Reworking a small helical binder against a DUF5667 domain-containing protein

The target is a DUF5667 domain-containing protein from the Microgenomates group, and the binder is a minibinder of 67 residues. All the structures and binding outcomes discussed here were computed; none was measured.

Target sequence: MKKSFLLFFPFFFPLFIFTPYAYAMDRIYPDSVFKYNLKRLEEKVVLFINFSPSSKAKYMQNLLEEREFELEYITETKNIAHIEKTSQRYESSAGQLAEYIKINRLKSLVGSTNDKFEKHAERLKFFRDQFDYRTAEWRFVQNDINSLNIYSKALSSF

Starting binder sequence: SAKELAERAIEKYDSPSLKRKLRQFLADKNGQATLQELLEFLVAVGVDPDDDQEFVEAMQIIGEVAA

Here is the predicted structure of the unmutated complex.
């Protein structure tokens, strides 16, 4: 695995530098399924090749921000078909970030991560409140808010 | 139980169809696929971007085939 995998990655590295997707286009959302899956797999490749724990955690902060933009779009457009999955992706991203910081003992990133969790929790209240509190959609977003509180407490105490 | 986890991963991704498709793709590109071409291929063969384990296994198969 090591030798073959390393040979494969250097071959692709210049393509990442040459085509910076940050300049390319409008944001891609979950309702454009093929393009969205391409976006997600590209993110996973970039994450996978990032070997520095601190750098990887900072990239994971950016991915969490991207998931929040996706959740904002899906809730604003009332896209019922995509809200459960988009909410699950947000929660997973936040949990993975918190766990990664704890496992790698990246205490210098606790402050900025908790600031992001707090800011996102306030924004998610606006997304949640676009739905009646008795709906599944309201509960999906409320679960994300609850998860941020749990992850924030875990980060504050390790 | 690393052995147990490895056996589960092998069973899940020990699909001759996926490995054959990846081998054919890389041969058709002479091992010089662009990142975009690889990503489009992975989506087309059904790699689920929400499954972290499936992604890692796909990368391992690609590394084995490219060797």
């Amino acid at each position: 695995m090591k030798k073959s995998f390393l040979l494969f990655f250097p071959f692709f590295f210049p393509l990442f530098i040459f085509t910076p997707y940050a300049y390319a286009m409008d944001r891609i959302y979950p309702d454009s399924v093929f393009k969205y899956n391409l976006k997600r797999l590209e993110e996973k490749v970039v994450l996978f090749i990032n070997f520095s724990p601190s750098s990887k955690a900072k990239y994971m902060q950016n991915l969490l921000e991207e998931r929040e933009f996706e959740l904002e779009y899906i809730t604003e457009t009332k896209n019922i078909a995509h809200i459960e999955k988009t909410s699950q992706r947000y929660e997973s991203s936040a949990g993975q970030l918190a766990e990664y910081i704890k496992i790698n003992r990246l205490k210098s990133l606790v402050g900025s991560t908790n600031d992001k969790f707090e800011k996102h929790a306030e924004r998610l209240k606006f997304f949640r409140d676009q739905f009646d509190y008795r709906t599944a959609e309201w509960r999906f977003v409320q679960n994300d808010i609850n998860s941020l509180n749990i992850y924030s407490k875990a980060l504050s105490s390790f | 139980s690393a052995k147990e986890l490895a056996e589960r991963a092998i069973e899940k991704y020990d699909s001759p169809s996926l490995k054959r498709k990846l081998r054919q793709f890389l041969a058709d590109k002479n091992g010089q696929a662009t990142l975009q071409e690889l990503l489009e291929f992975l989506v087309a063969v059904g790699v689920d971007p929400d499954d972290d384990q499936e992604f890692v296994e796909a990368m391992q198969i690609i590394g084995e085939v490219a060797a």

The starting design sat on a largely helical surface of the target, using its third helix, the loop after it and its fourth helix. On the third helix, the binder's Leu35 rested on the target's Leu15 and Phe16, Leu39 on the target's Leu41 and Glu42, and Val43 on the target's Phe34, Asn37 and Leu38. Glu40 of the binder lay against the target's Phe34 and Leu38. In the loop, the binder's Pro49 covered the target's Asn37, Arg40 and Leu41, while its Asp50 formed salt bridges with the target's Arg40, Lys85 and Arg89. On the fourth helix, the binder's Asp52 paired with the target's Lys44 and hydrogen-bonded to Gln96, and Phe55 sat among the target's Leu41, Lys44, Val45 and Phe48. The surface is therefore greasy in the middle, with positive charge around it. Each step below changed the best design so far, called the reference, and a change was kept only if it was predicted to improve binding.

The first step took Leu39 to Phe, on the third helix, where the leucine had lain against the target's Leu41 and Glu42. The change made for a probably worse binder, by prediction, and the reference stayed as it was. The new side chain could not be placed with confidence, so its contacts are unknown. The likely trouble is size, since phenylalanine is bulkier than the leucine it replaced.

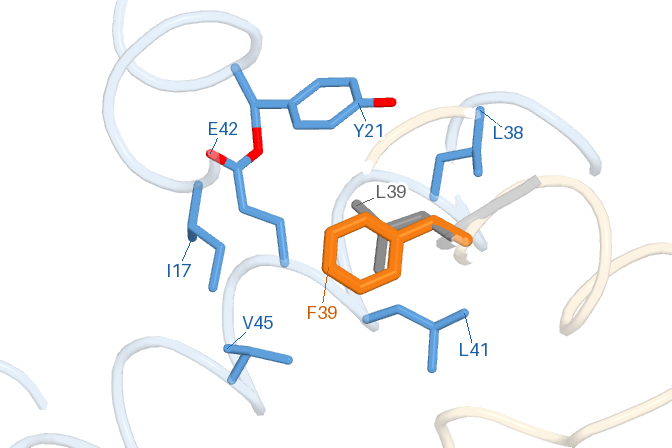
Leu39 to Phe, with the old side chain in gray, the new one in orange and the target's Ile17, Tyr21, Leu38, Leu41, Glu42 and Val45 in blue. Dashes in these pictures mark polar contacts in a single prediction; the description keeps to bonds found in a majority of the models.

The next step changed the neighboring Leu38 to Phe. The leucine had made no lasting contact with the target. The Phe38 variant's affinity was estimated to be close to that of the reference, which was retained. The phenylalanine only grazed the target's Val45, the binder shifted slightly in its seat, and Asp50 lost its packing against the target's Arg89. A larger ring probably gains little where it finds so little to touch.

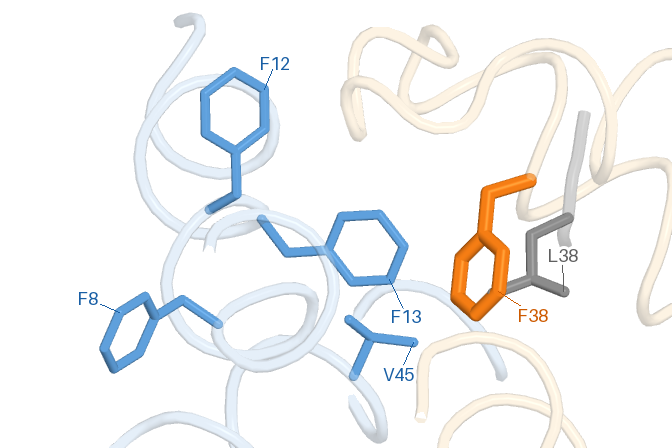
Leu38 to Phe, with the target's Phe8, Phe12, Phe13 and Val45.

Position 39 came up again, this time as Leu39 to Ile, replacing the same contacts with the target's Leu41 and Glu42. With isoleucine in the binder, predicted affinity for the target held, and the reference was unchanged. Ile39 kept its contact with Glu42 but not with Leu41, while the binder's Leu35 picked up the target's Val45. Isoleucine is about as large and as greasy as leucine, which may be why the swap was tolerated.

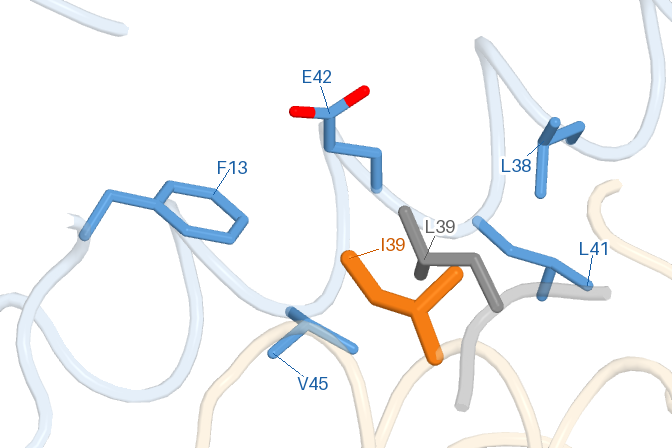
Leu39 to Ile, with the target's Phe13, Leu38, Leu41, Glu42 and Val45.

Leu42 to Ile followed, also on the third helix, where the leucine had just brushed the target's Leu41. With this change introduced, the complex was predicted to be weaker, and the change was dropped. Ile42 itself settled more firmly on Leu41, and the binder's Leu39 and Val43 gained contacts with the target's Val45 and Leu41. However, the pose moved: Leu35 lost the target's Phe16, Leu39 lost Leu41, and Asp52 lost its hydrogen bond to Gln96. The losses elsewhere may have outweighed the local gain.

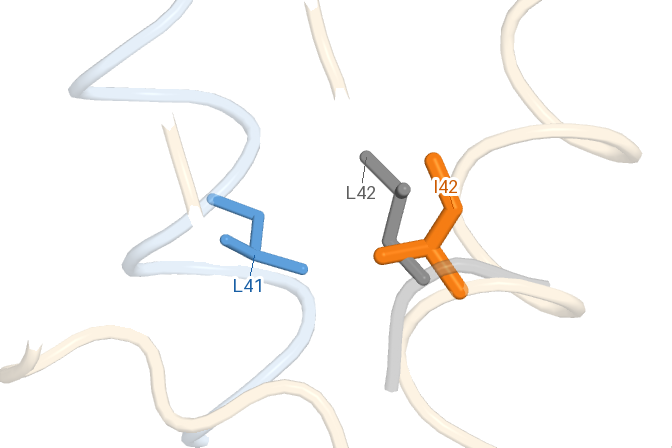
Leu42 to Ile, with the target's Leu41.

Leu39 was then changed to His, again in place of a leucine touching the target's Leu41 and Glu42. All told, the His39 variant was predicted to bind the target far more weakly, and the reference stood. No contacts could be assigned to the histidine with confidence. Its polarity probably suits this greasy spot poorly.

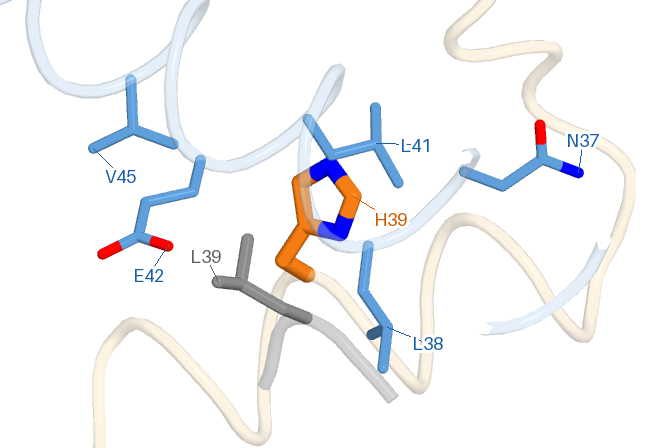
Leu39 to His, with the variant laid onto the earlier design's pose and the target's Asn37, Leu38, Leu41, Glu42 and Val45 shown.

On the fourth helix, Phe55 was changed to Leu. The phenylalanine had touched the target's Leu41, Lys44, Val45 and Phe48. This was probably a neutral change, according to the prediction, and it was not carried forward. Leu55 kept only Lys44. The pose shifted, the binder's Val43 gained the target's Leu41, and the hydrogen bond from Asp52 to Gln96 disappeared. The new contact at Val43 may have made up for some of what the smaller side chain gave away.

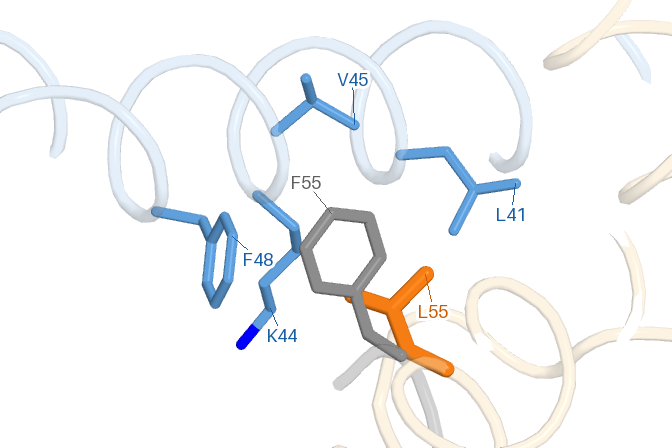
Phe55 to Leu, with the target's Leu41, Lys44, Val45 and Phe48.

Glu40 to Gln came next. The glutamate had rested on the target's Phe34 and Leu38, with no charged partner. The Gln40 variant's affinity was estimated to be close to that of the reference, which remained in place. Gln40 still lay on Leu38 but let go of Phe34, and the pose moved a little. Losing the negative charge probably cost little because it was not paired with anything on the target.

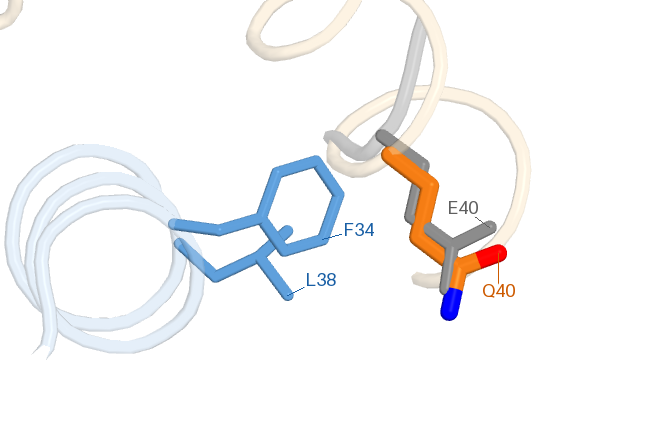
Glu40 to Gln, with the target's Phe34 and Leu38.

Gly63 to Ala was tried near the end of the fourth helix, where the glycine had come into light contact with the target's Phe5. When alanine went in, predicted affinity held, and the reference was kept. The alanine had no lasting contact with the target. So small a change at the fringe of the interface would be expected to matter little.

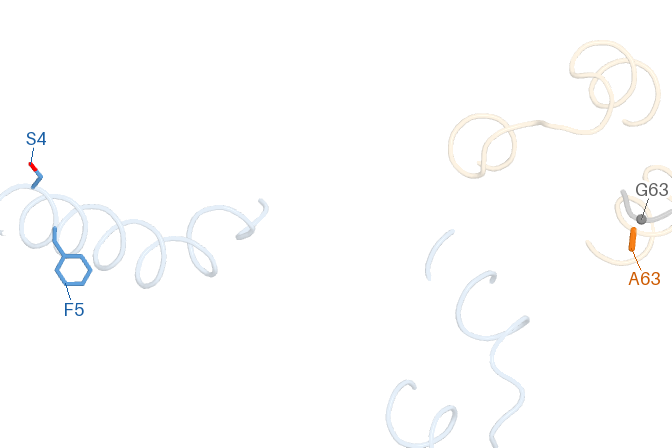
Gly63 to Ala, with the target's Ser4 and Phe5.

Asp52 was changed to Glu, also on the fourth helix. The aspartate had held a salt bridge with the target's Lys44 and a hydrogen bond to Gln96. With glutamate introduced, the complex was predicted to be no different, and the change was not adopted. Glu52 kept the salt bridge but lost the hydrogen bond, and the binder's Leu35 lost the target's Phe16. Both side chains carry the negative charge that Lys44 calls for, which probably explains the even result.

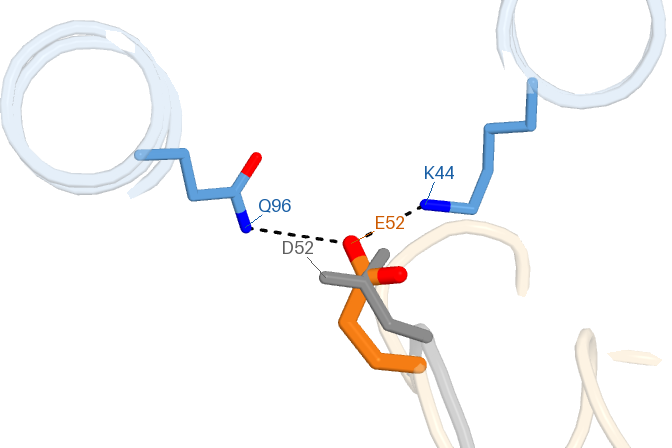
Asp52 to Glu, with the target's Lys44 and Gln96.

Val45 to Ala was a change toward the end of the third helix, at a residue without a lasting target contact. All told, the Ala45 variant was predicted to bind the target more strongly, so it became the new reference. Ala45 did not touch the target either, though the pose shifted. The contacts do not explain the gain; any benefit from the smaller side chain must be indirect.

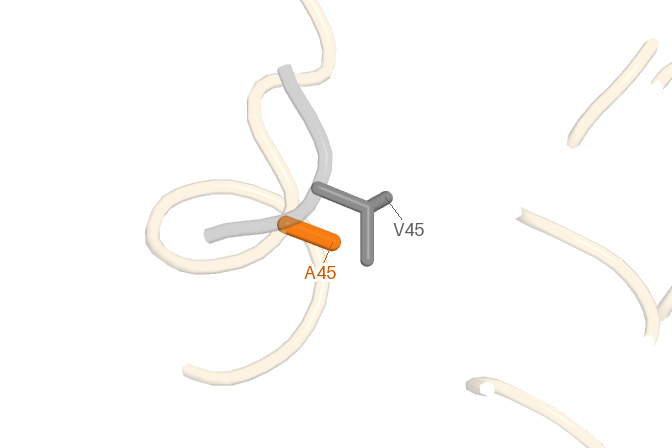
Val45 to Ala, with no target residue close enough to be drawn.

With Ala45 now in place, Phe55 was changed to Tyr. In this reference the phenylalanine touched the target's Lys44, Val45 and Phe48. The outcome was probably a worse binder, as predicted, and the reference was left alone. Tyr55 held on to Lys44 only, although the binder's Gln36 gained a hydrogen bond to the target's Glu42 as the pose shifted. The added hydroxyl is polar, and probably sits poorly beside greasy neighbors such as Val45 and Phe48.

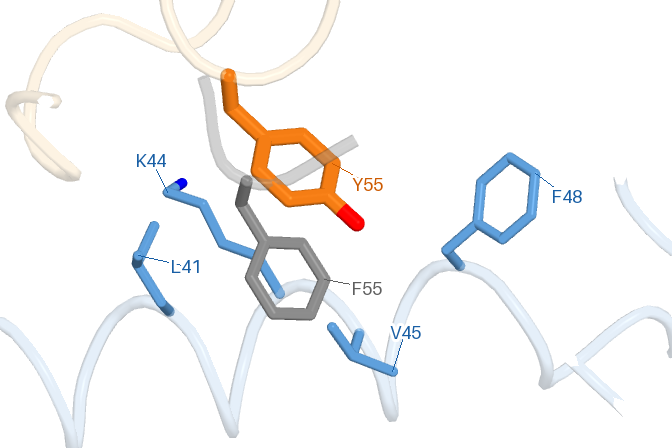
Phe55 to Tyr, with the target's Leu41, Lys44, Val45 and Phe48.

Glu40 was revisited as Glu40 to Trp, at a point where the glutamate lay on the target's Leu38. The Trp40 variant's affinity was estimated to be close to that of the reference, and the glutamate stayed. Trp40 covered both Phe34 and Leu38, with some movement of the pose. The wider greasy contact brought no predicted gain, and the contacts do not say why.

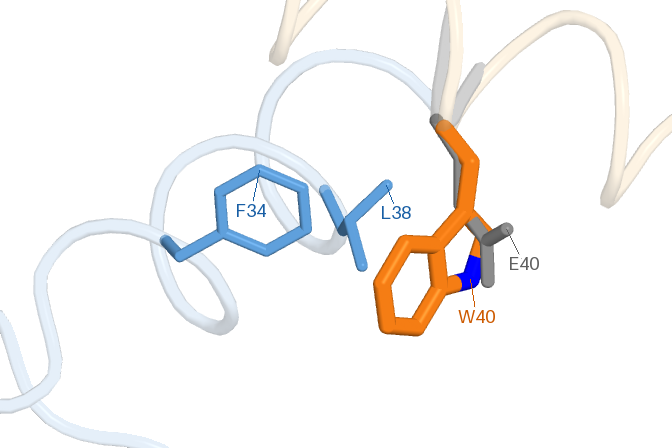
Glu40 to Trp, with the target's Phe34 and Leu38.

In the loop, Pro49 was changed to Gln. The proline had covered the target's Asn37, Arg40 and Leu41. When you put glutamine there, predicted affinity for the target falls sharply, so the proline was retained. The glutamine's contacts could not be assigned with confidence. It is a more flexible and more polar residue than proline, and may not hold the loop or cover Leu41 as well.

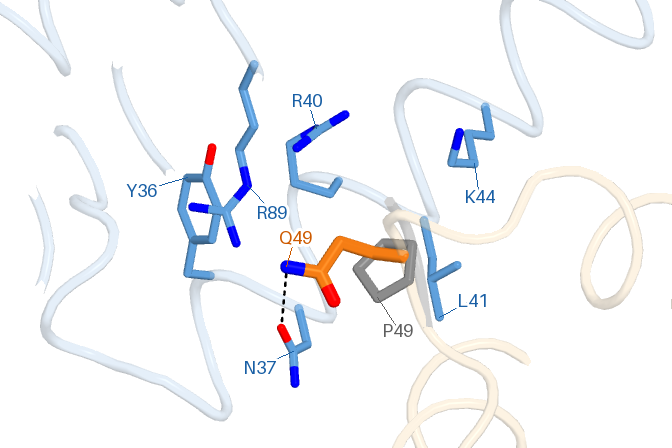
Pro49 to Gln, with the target's Tyr36, Asn37, Arg40, Leu41, Lys44 and Arg89.

Leu35 to Glu was a change at the start of the third helix, where the leucine rested on the target's Phe16. With glutamate introduced, the complex was predicted to be weaker, and the reference held. Glu35 lost Phe16 and made only a passing contact with Val45, and the pose shifted. A negative charge is probably a poor match for this greasy patch.

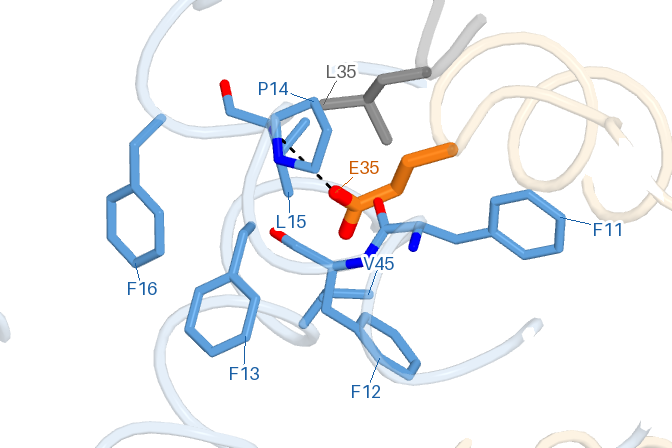
Leu35 to Glu, with the target's Phe11, Phe12, Phe13, Pro14, Leu15, Phe16 and Val45.

Met59 to Leu followed on the fourth helix, where the methionine had lightly touched the target's Phe48. All told, the Leu59 variant was predicted to bind the target no differently, and it was not taken up. Leu59 sat more firmly on Phe48, but the binder's Phe55 left that residue for Leu41, while Leu39 gained Val45. One greasy side chain had replaced another of similar size, and the contacts seem to have been traded rather than added.

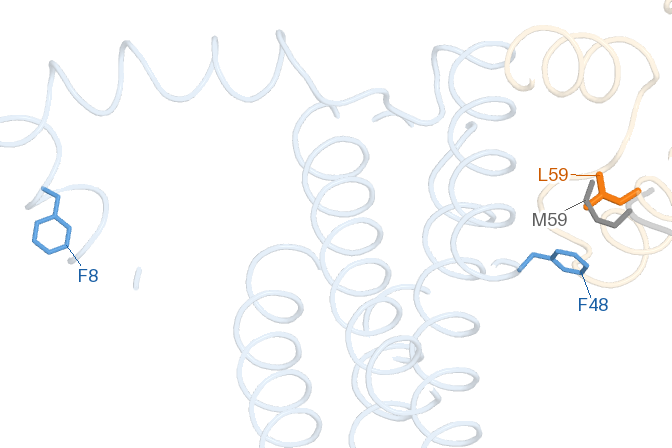
Met59 to Leu, with the target's Phe8 and Phe48.

Ala33 to Pro was a change in the loop just before the third helix, at a residue with no lasting target contact. It gave what was probably a much better binder, by prediction, and Pro33 joined Ala45 in the reference. The proline itself only skimmed the target's Phe8. The larger difference was on the first helix side: with the pose shifted, the binder's Leu5 reached the target's Phe34 and Lys35, and Arg8 reached Phe34. Proline is stiffer than alanine, so it may have steadied the loop in a way that favors this arrangement.

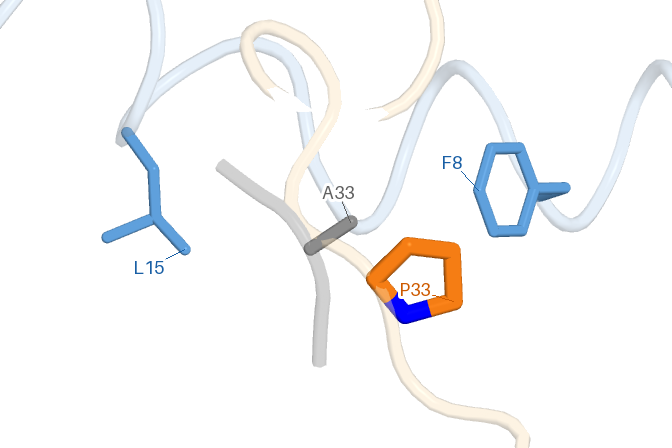
Ala33 to Pro, with the target's Phe8 and Leu15.

Phe55 to Leu was then repeated on this new reference, where the phenylalanine touched the target's Leu41 and Lys44. The Leu55 variant's affinity was estimated to be far lower than that of the reference, and the phenylalanine stayed. Leu55 kept Lys44 alone. The pose shifted, and the contacts that Leu5 and Arg8 had made with Phe34 and Lys35 were gone. The same change had looked neutral on the starting design, so the likely cost here was the loss of that newer contact region.

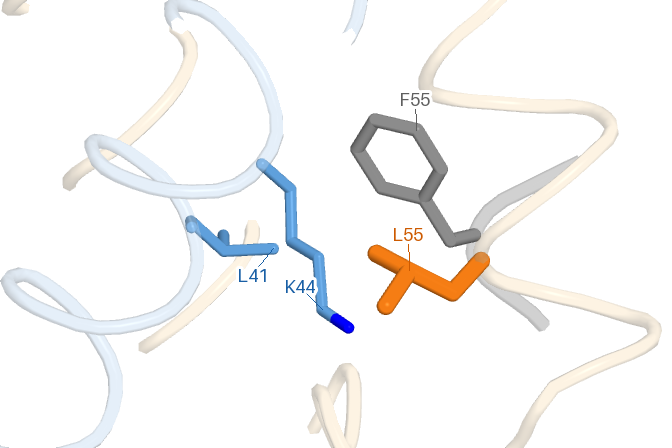
Phe55 to Leu on the later reference, with the target's Leu41 and Lys44.

The best design overall therefore carried two changes from the start, Val45 to Ala and Ala33 to Pro, and was predicted to bind far better than the starting design.

Best binder sequence: SAKELAERAIEKYDSPSLKRKLRQFLADKNGQPTLQELLEFLVAAGVDPDDDQEFVEAMQIIGEVAA

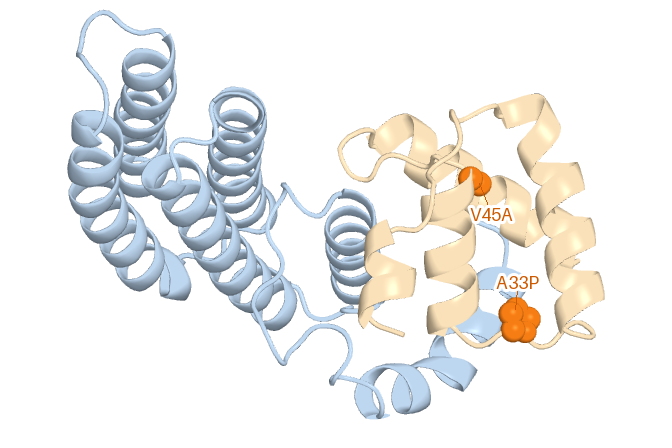
The whole final complex, with the target in pale blue, the binder in pale orange and the side chains that differ from the start as orange spheres.

What this target seems to want is a greasy ridge with a few well-placed negative charges. On the binder's third helix, the predictions favor leucine at 35, not a charge, and leucine or isoleucine at 39, not phenylalanine or histidine. Val43, never varied, lies on the target's Phe34, Asn37, Leu38 and Leu41. Position 40 is forgiving: glutamate, glutamine and tryptophan came out alike. In the loop, the predictions favor proline at 49 over glutamine, the only alternative tried. Asp50, also untested, pairs with the target's Arg40, Lys85 and Arg89, and is best left acidic on the grounds of charge. At 52, either acid serves to meet Lys44. At 55, phenylalanine is the safest choice: tyrosine was predicted to be worse, and leucine ranged from neutral to far worse depending on the rest of the design.

The two changes that were kept touch the target little or not at all, so positions away from the contact surface deserve attention too. Alanine at 45 and proline at 33 are favored, the latter alongside new contacts from Leu5 and Arg8 on the target's Phe34, though why either helps remains an inference. What the predictions advise against is polar or charged side chains in the greasy center, extra bulk at 39, and judging a change only by the contacts it gains at its own position, since a shift in pose can take away others.